# Shaping a nanobody against the cell division protein ZapA

The target is ZapA from Minwuia: MPHVTVSINGRDHVIGCGEGEEDRVRQLAAFVDKRATELVDGGMKVPDARLMMMTALMIADELATAYEELDAARAGGGSDGEANDGRAREIADRLEALAERMESFSSTG

The starting binder is a nanobody (VHH): QVQLQESGGGLVQAGGSLRLSCAVSGITISRAINYWYRQAPGKQRELVAIILPAGVTFYADSAKGRFTISRDNTKNTVYLQMDNLKPEDTAVYYCNAEYGGVNYWGQGTQVTVSS

In silico complex, binder last:
Amino acid sequence: MPHVTVSINGRDHVIGCGEGEEDRVRQLAAFVDKRATELVDGGMKVPDARLMMMTALMIADELATAYEELDAARAGGGSDGEANDGRAREIADRLEALAERMESFSSTG
Amino acid sequence: QVQLQESGGGLVQAGGSLRLSCAVSGITISRAINYWYRQAPGKQRELVAIILPAGVTFYADSAKGRFTISRDNTKNTVYLQMDNLKPEDTAVYYCNAEYGGVNYWGQGTQVTVSS
Repeated sequence: MPHVTVSINGRDHVIGCGEGEEDRVRQLAAFVDKRATELVDGGMKVPDARLMMMTALMIADELATAYEELDAARAGGGSDGEANDGRAREIADRLEALAERMESFSSTG
Repeated sequence: QVQLQESGGGLVQAGGSLRLSCAVSGITISRAINYWYRQAPGKQRELVAIILPAGVTFYADSAKGRFTISRDNTKNTVYLQMDNLKPEDTAVYYCNAEYGGVNYWGQGTQVTVSS
């Protein structure tokens, strides 16, 4: 089983993953790290567990918003939202892939 | 085209208050992550406050208890209420909206707090 080392908020984590999934795990970790780092760089002085909870809430809110926008785009199809629909589709695709990965991880773990 | 325009900056005495506004066009702020940042002379830009689509807020330690981020979705405008201002709050304040993985920046508004 391959392993990758990822850094989140300046701490290394060794994570086992599926063969050929190493780059994907690095990309996911980089996304989490970006959110956590934004909070820390803003001067948040919170314990790591709270920082990770805040980070997870930001990501979950983005996912929920992307699903709401996807539902709206499918139902409405309005001309005013065509440029926003394209961007919403890009985000929804990325977050849906993340959600599928999280569901798979949760099933195995 | 997405545009963010800050306003409400100016000169104020220590202990005073200012309310910054960020008028946003081209995206819906209730579906974005909205930030306030500031940059003092000779310092790196730092995060001040965040409001999530669900209305959850986070604050930097330097702003907690004195600053309040809020929004008016009907006016598509984000606010930063700054109370009990101190000289160290002197900076250019920037709003940022993150939508679709893209960050959109305003041009900034100067806040100067005199002692």

The site on ZapA is mostly helical. Its helices present nonpolar side chains (L39, M53, M54, L57, M58) among charged and polar ones (R35, D41, R50, D61, E62, T65), and G42 leads into a loop running from G43 to P47.

Every effect described here comes from a calculated assessment of a predicted interface, so neither structures nor outcomes are measured. Numbering is sequential along each chain and follows no antibody scheme. All mutations are in the binder, and each mutant is made from and compared with the template, the best design so far. The first template is the starting nanobody, which has no reliable placement on ZapA, so its contacts cannot be assigned.

## 1. Y35H

Histidine replaces Y35 in CDR1, a residue with no known partner. Predicted binding is reduced. The mutant's placement is also uncertain, so contacts cannot explain why the smaller, more polar ring does worse.

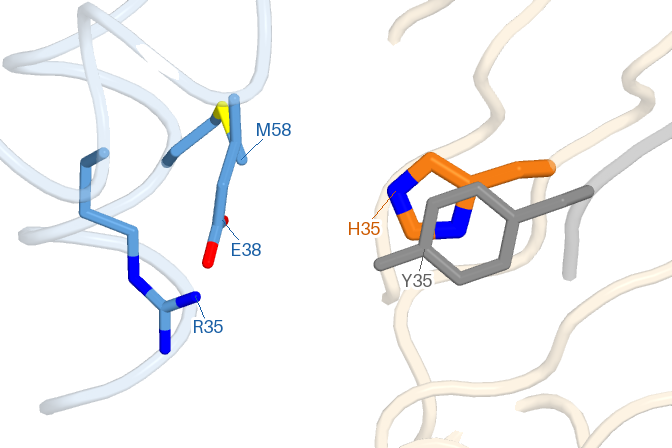
Y35H, with the old side chain in gray, the new one in orange and target R35, E38 and M58 in blue. Here and below, any dashes link polar atoms that lie close in one sampled model; some don't hold up in repeat predictions, and the text doesn't count them.

## 2. G26L and R31L

Two CDR1 residues without assigned contacts, G26 and R31, become leucine. The pair is disfavored by the calculation. No defined interface emerges, and the cost could lie in lost flexibility, lost charge or both.

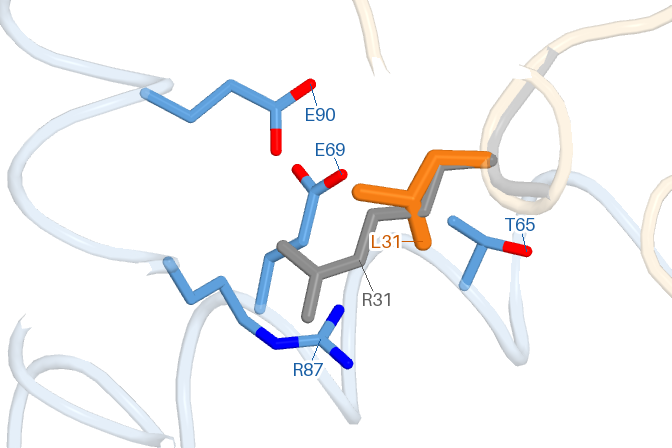
R31L with target T65, E69, R87 and E90, the old binder superimposed on the new pose.

## 3. Y35A and E98S

Y35 in CDR1 and E98 in CDR3, whose partners are unknown, are cut back to alanine and serine. This mutant scores below the template. It remains unplaced, and the loss of the ring cannot be separated from the loss of the acid.

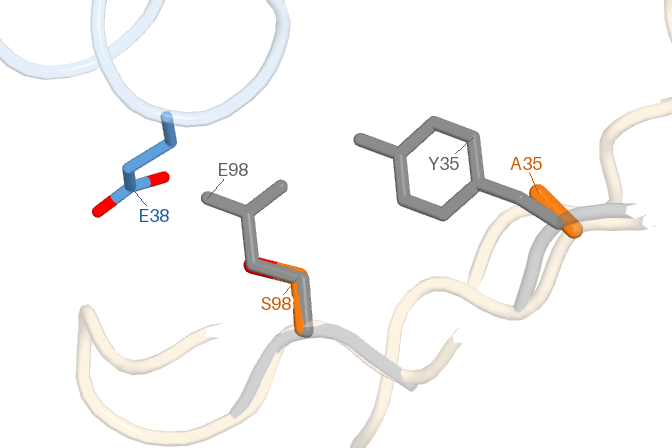
E98S and Y35A with target E38, the old binder overlaid on the new pose.

## 4. L52H and V102I

L52 in CDR2 becomes the more polar histidine, while V102 in CDR3 grows to isoleucine; neither has established contacts. The predicted effect is negative. With the complex still unsettled, no structural cause can be identified.

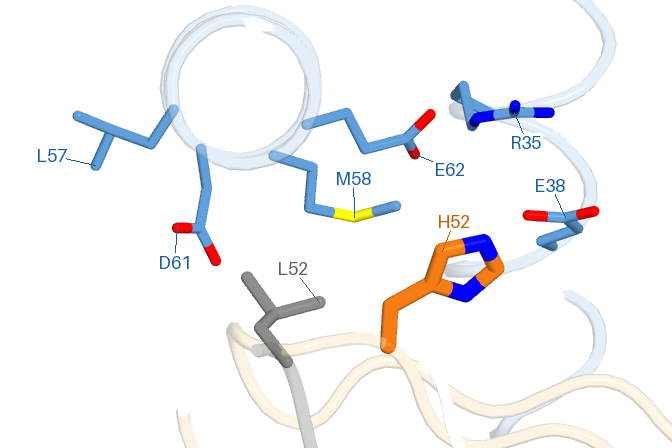
L52H with target R35, E38, L57, M58, D61 and E62.

## 5. R31L and Y99F

These mutations remove the charge of R31 in CDR1 and the hydroxyl of Y99 in CDR3, groups with no known partners. Together they are expected to hurt. Either polar group might matter, but the modelled complex is too uncertain to say.

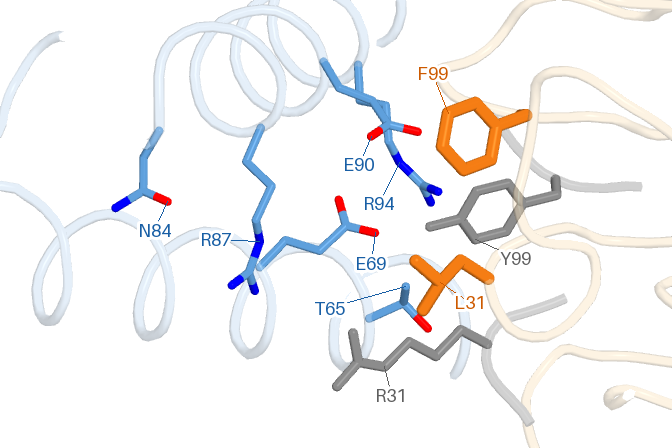
R31L and Y99F with target T65, E69, N84, R87, E90 and R94.

## 6. A54L and Y104W

A54 in CDR2 and Y104 in CDR3, both without assigned contacts, receive larger side chains. Predicted binding is essentially unchanged, and the template stays. The added bulk seems tolerated but does not settle the nanobody on the target.

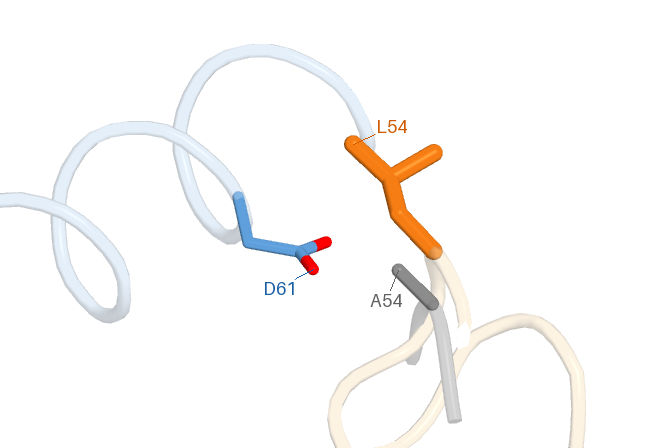
A54L with target D61.

## 7. A54G

The same CDR2 alanine now loses its methyl group. The calculation disfavors this mutant. There are no dependable contacts to consult, although glycine may loosen the loop. That would fit the apparent tolerance of leucine in mutant 6, since leucine, like alanine, restricts the backbone.

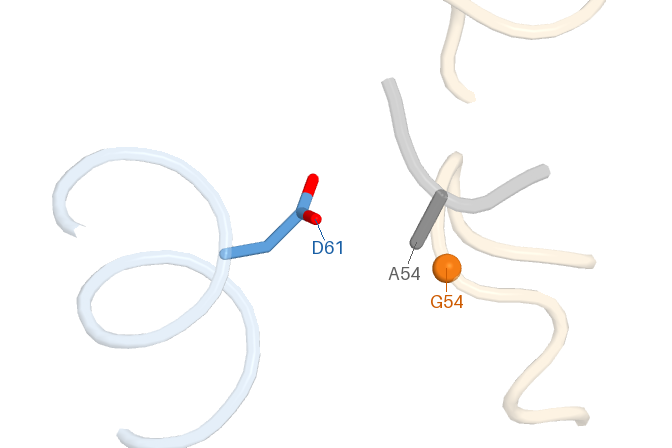
A54G with target D61.

## 8. L52N and F58R

Two nonpolar CDR2 residues of undetermined role, L52 and F58, become asparagine and arginine. Predicted binding is reduced. Losing hydrophobic surface is a possible cause, though the mutant has no trustworthy placement to support the idea.

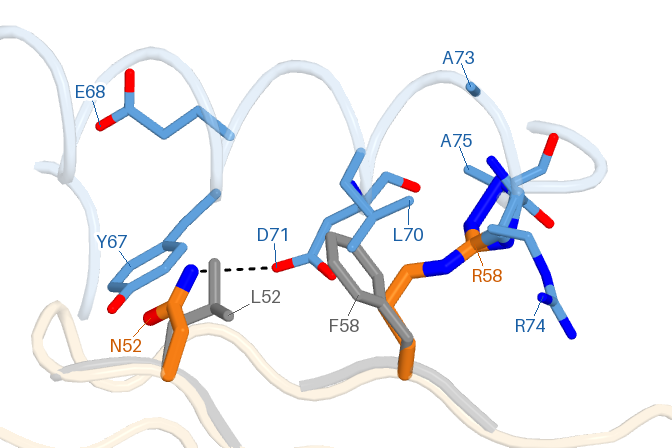
F58R and L52N with target Y67, E68, L70, D71 and R74, the old binder superimposed on the new pose.

## 9. F58Y and G101F

F58 in CDR2 gains a hydroxyl and G101 in CDR3 gains an aromatic side chain, at positions with no known partners. The mutant scores about level with the template and is not kept. Neither addition yields a defined interface.

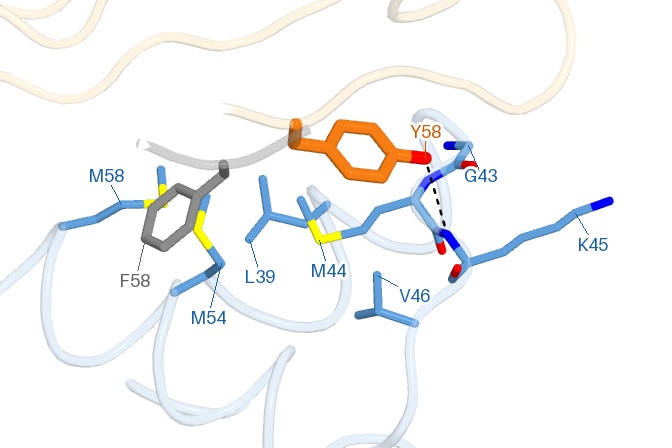
F58Y with target L39, G43, M44, K45, V46, M54 and M58.

## 10. Y35E and I50V

Y35 in CDR1 becomes glutamate and I50 in CDR2 shortens to valine; what either touched is unknown. The predicted effect is negative, and no reliable contacts explain it. Histidine, alanine and glutamate at position 35 all appear in disfavored mutants, which suggests a preference for tyrosine, though only histidine is tested alone.

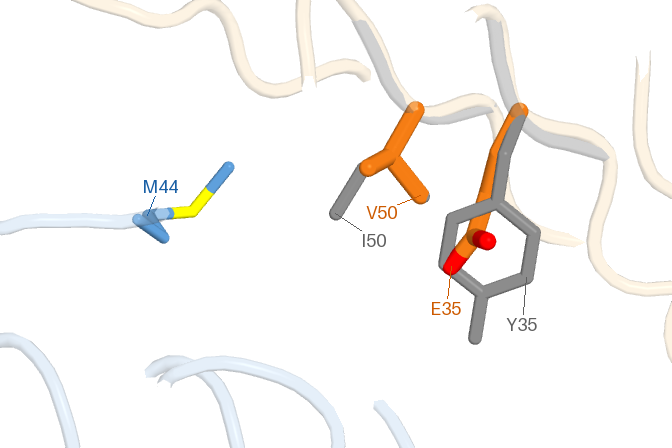
Y35E and I50V with target M44, the old binder overlaid on the new pose.

## 11. G26H

Histidine replaces G26, a CDR1 residue with no assigned contact. The predicted effect is neutral, so the template is retained. Placement remains uncertain, but this position does not appear to require glycine.

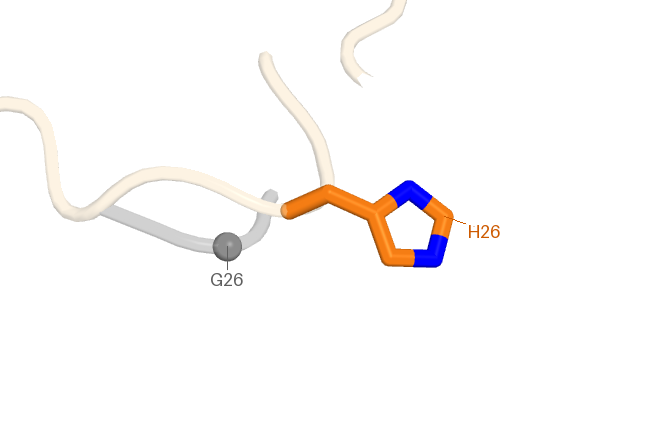
G26H, with no target residue near enough to be drawn.

## 12. L52P and F58I

In CDR2, L52 becomes proline and F58 becomes isoleucine, again without known contacts to start from. The combination is expected to hurt. No firm interface appears. Proline and a β-branched residue both constrain the backbone, and either might distort this region.

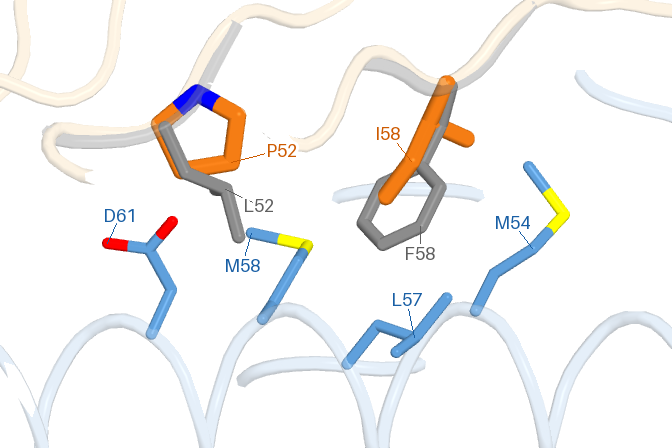
F58I and L52P with target M54, L57, M58 and D61, the old binder superimposed on the new pose.

## 13. R31T and L52Y

Threonine replaces R31 in CDR1 and tyrosine replaces L52 in CDR2, whose partners are undetermined. The mutant scores below the template and offers no dependable contacts. Every mutant lacking L52 is disfavored, which hints that leucine is useful, although each carries a second mutation.

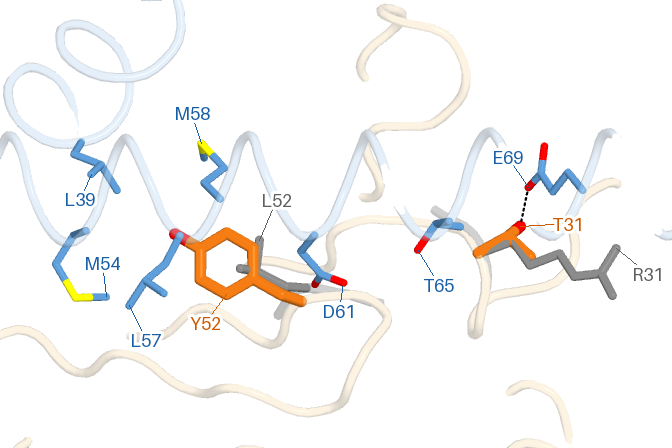
L52Y and R31T with target L39, M54, L57, M58, D61, T65 and E69.

## 14. R31T and G101I

R31T is now paired with isoleucine in place of G101 in CDR3; neither original residue has assigned contacts. Predicted binding is reduced, for reasons the uncertain complex does not reveal. All mutants lacking R31 are disfavored, but none isolates that loss.

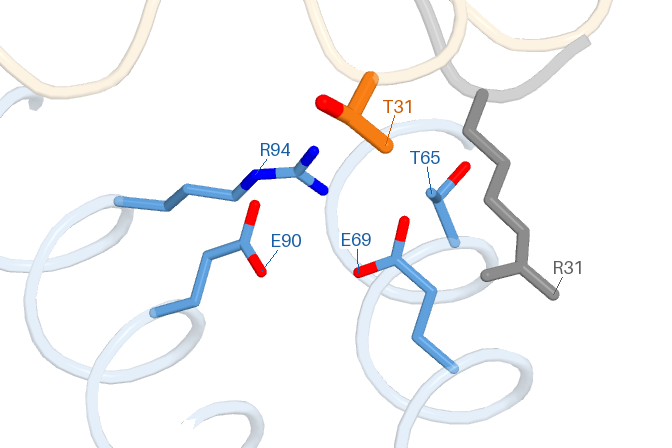
R31T with target T65, E69, E90 and R94.

## 15. P53R and V56L

Two CDR2 residues without known partners, P53 and V56, become arginine and leucine. Predicted binding is greatly improved, and this mutant becomes the template.

The nanobody now adopts a defined position. Its R53 forms a salt bridge with target D61, makes a backbone hydrogen bond to the same residue, and lies against target D61 and T65. Binder L56 only grazes target L57.

Replacing proline frees a backbone NH, and arginine adds a positive charge; both suit an aspartate partner. The contacts therefore suggest that P53R contributes more, but neither mutation is tested alone.

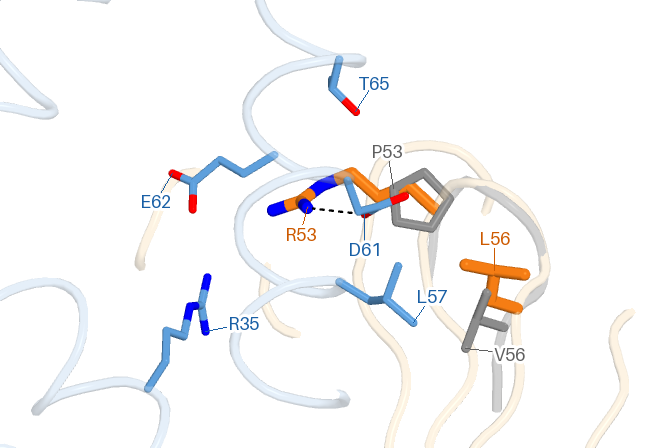
P53R and V56L with target R35, L57, D61, E62 and T65.

## 16. L56I and E98V

Binder L56, in light contact with target L57, becomes isoleucine. Binder E98 in CDR3, which forms a salt bridge with target R35, becomes valine. The predicted effect is strongly negative, and the template stays.

The defined placement is lost. Valine cannot pair with arginine, so removal of the salt bridge is a plausible cause. Mutant 3, which also lacks this acid, is disfavored too. Branching closer to the backbone at position 56 may nevertheless share the blame.

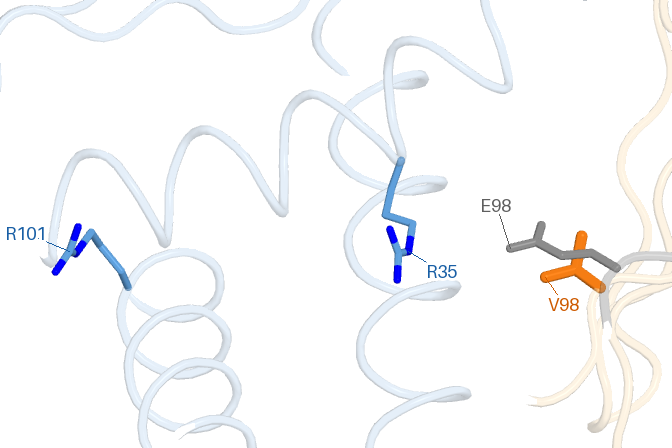
E98V with target R35 and R101.

## 17. I50F and G100R

Binder I50 in CDR2, which rests against target M44, becomes phenylalanine. G100 in CDR3, which has no persistent contact with ZapA, becomes arginine. The calculation favors the pair, and both mutations enter the template.

F50 keeps the contact with target M44 and also reaches target L39, M54 and M58. Nearby, binder L52 gains a contact with target L57, whereas R100 finds no consistent partner. Flexible methionine side chains mold well around aromatic rings, so fuller packing at position 50 is the likely explanation, although an indirect effect of R100 cannot be excluded.

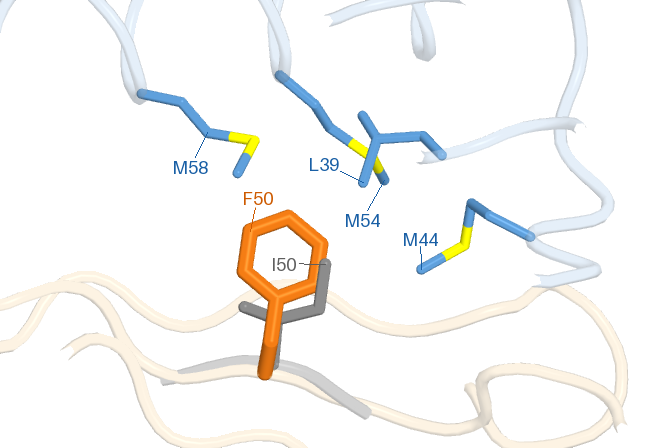
I50F with target L39, M44, M54 and M58.

## 18. F58L

Binder F58 in CDR2, which lies against target M53, M54 and L57, becomes leucine. The mutant scores above the template and replaces it.

L58 retains only target M54 as a partner, while binder A60 in the framework gains a contact with target M44. The reduced contact at position 58 does not itself explain the gain. Perhaps the smaller side chain lets the neighboring framework settle against the target loop. Size may not be the whole story, since isoleucine here is disfavored in mutant 12, albeit alongside L52P and on an earlier template.

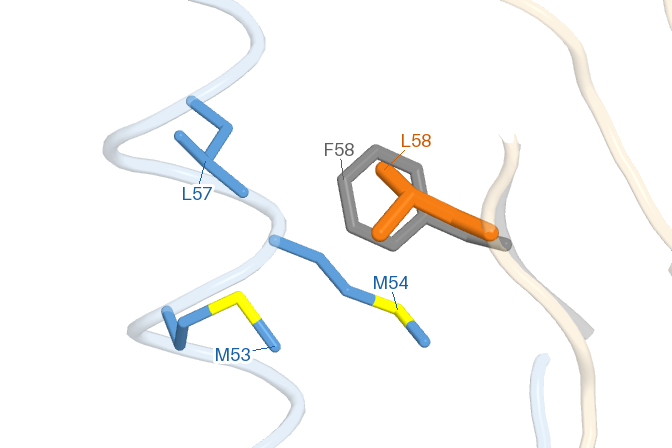
F58L with target M53, M54 and L57.

## The resulting design

The best design carries I50F, P53R, V56L, F58L and G100R. Its predicted binding is greatly improved over the start, and its interface is modelled with confidence.

Its sequence is: QVQLQESGGGLVQAGGSLRLSCAVSGITISRAINYWYRQAPGKQRELVAFILRAGLTLYADSAKGRFTISRDNTKNTVYLQMDNLKPEDTAVYYCNAEYRGVNYWGQGTQVTVSS

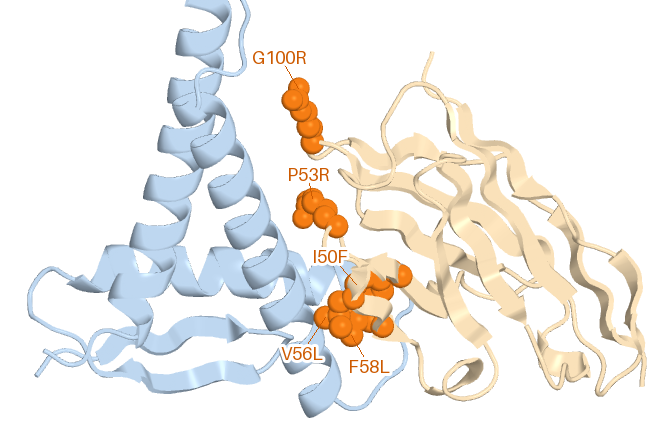
The whole final complex, with ZapA in pale blue, the nanobody in pale orange and the side chains that differ from the start as orange spheres.

## What ZapA wants from a binder

The predictions favor a hydrophobic center supplied by CDR2. An aromatic ring at binder position 50 spans target L39, M44, M54 and M58. Leucines extend the patch: binder L52 meets target L57, M58 and D61, binder L56 meets target L57, and binder L58 meets target M54. Larger is not always better, as leucine is preferred to phenylalanine at position 58 in this setting.

Beside this center, the calculation favors complementary charges. Binder R53 pairs with target D61, which also takes backbone hydrogen bonds from binder R53 and A54. An acid at binder position 98 pairs with target R35.

The framework holds the target loop and its flanks in the modelled complex. Binder L47 makes main-chain hydrogen bonds with target G42 and G43, binder Y37 rests on target G42, and binder L47 and A60 contact target M44. The binder's own D61 bonds to the backbone of target K45, touches target V46 and forms a salt bridge with target R50. No mutation probes these framework positions. Like charges also remain close, binder R53 to target R35 and binder K64 to target R50, at an unknown cost.

The predictions argue against glycine at binder position 54 and histidine at 35. With less certainty, because the evidence comes from paired mutations, they also argue against proline at 53, replacing R31 or L52, and removing the negative charge at 98.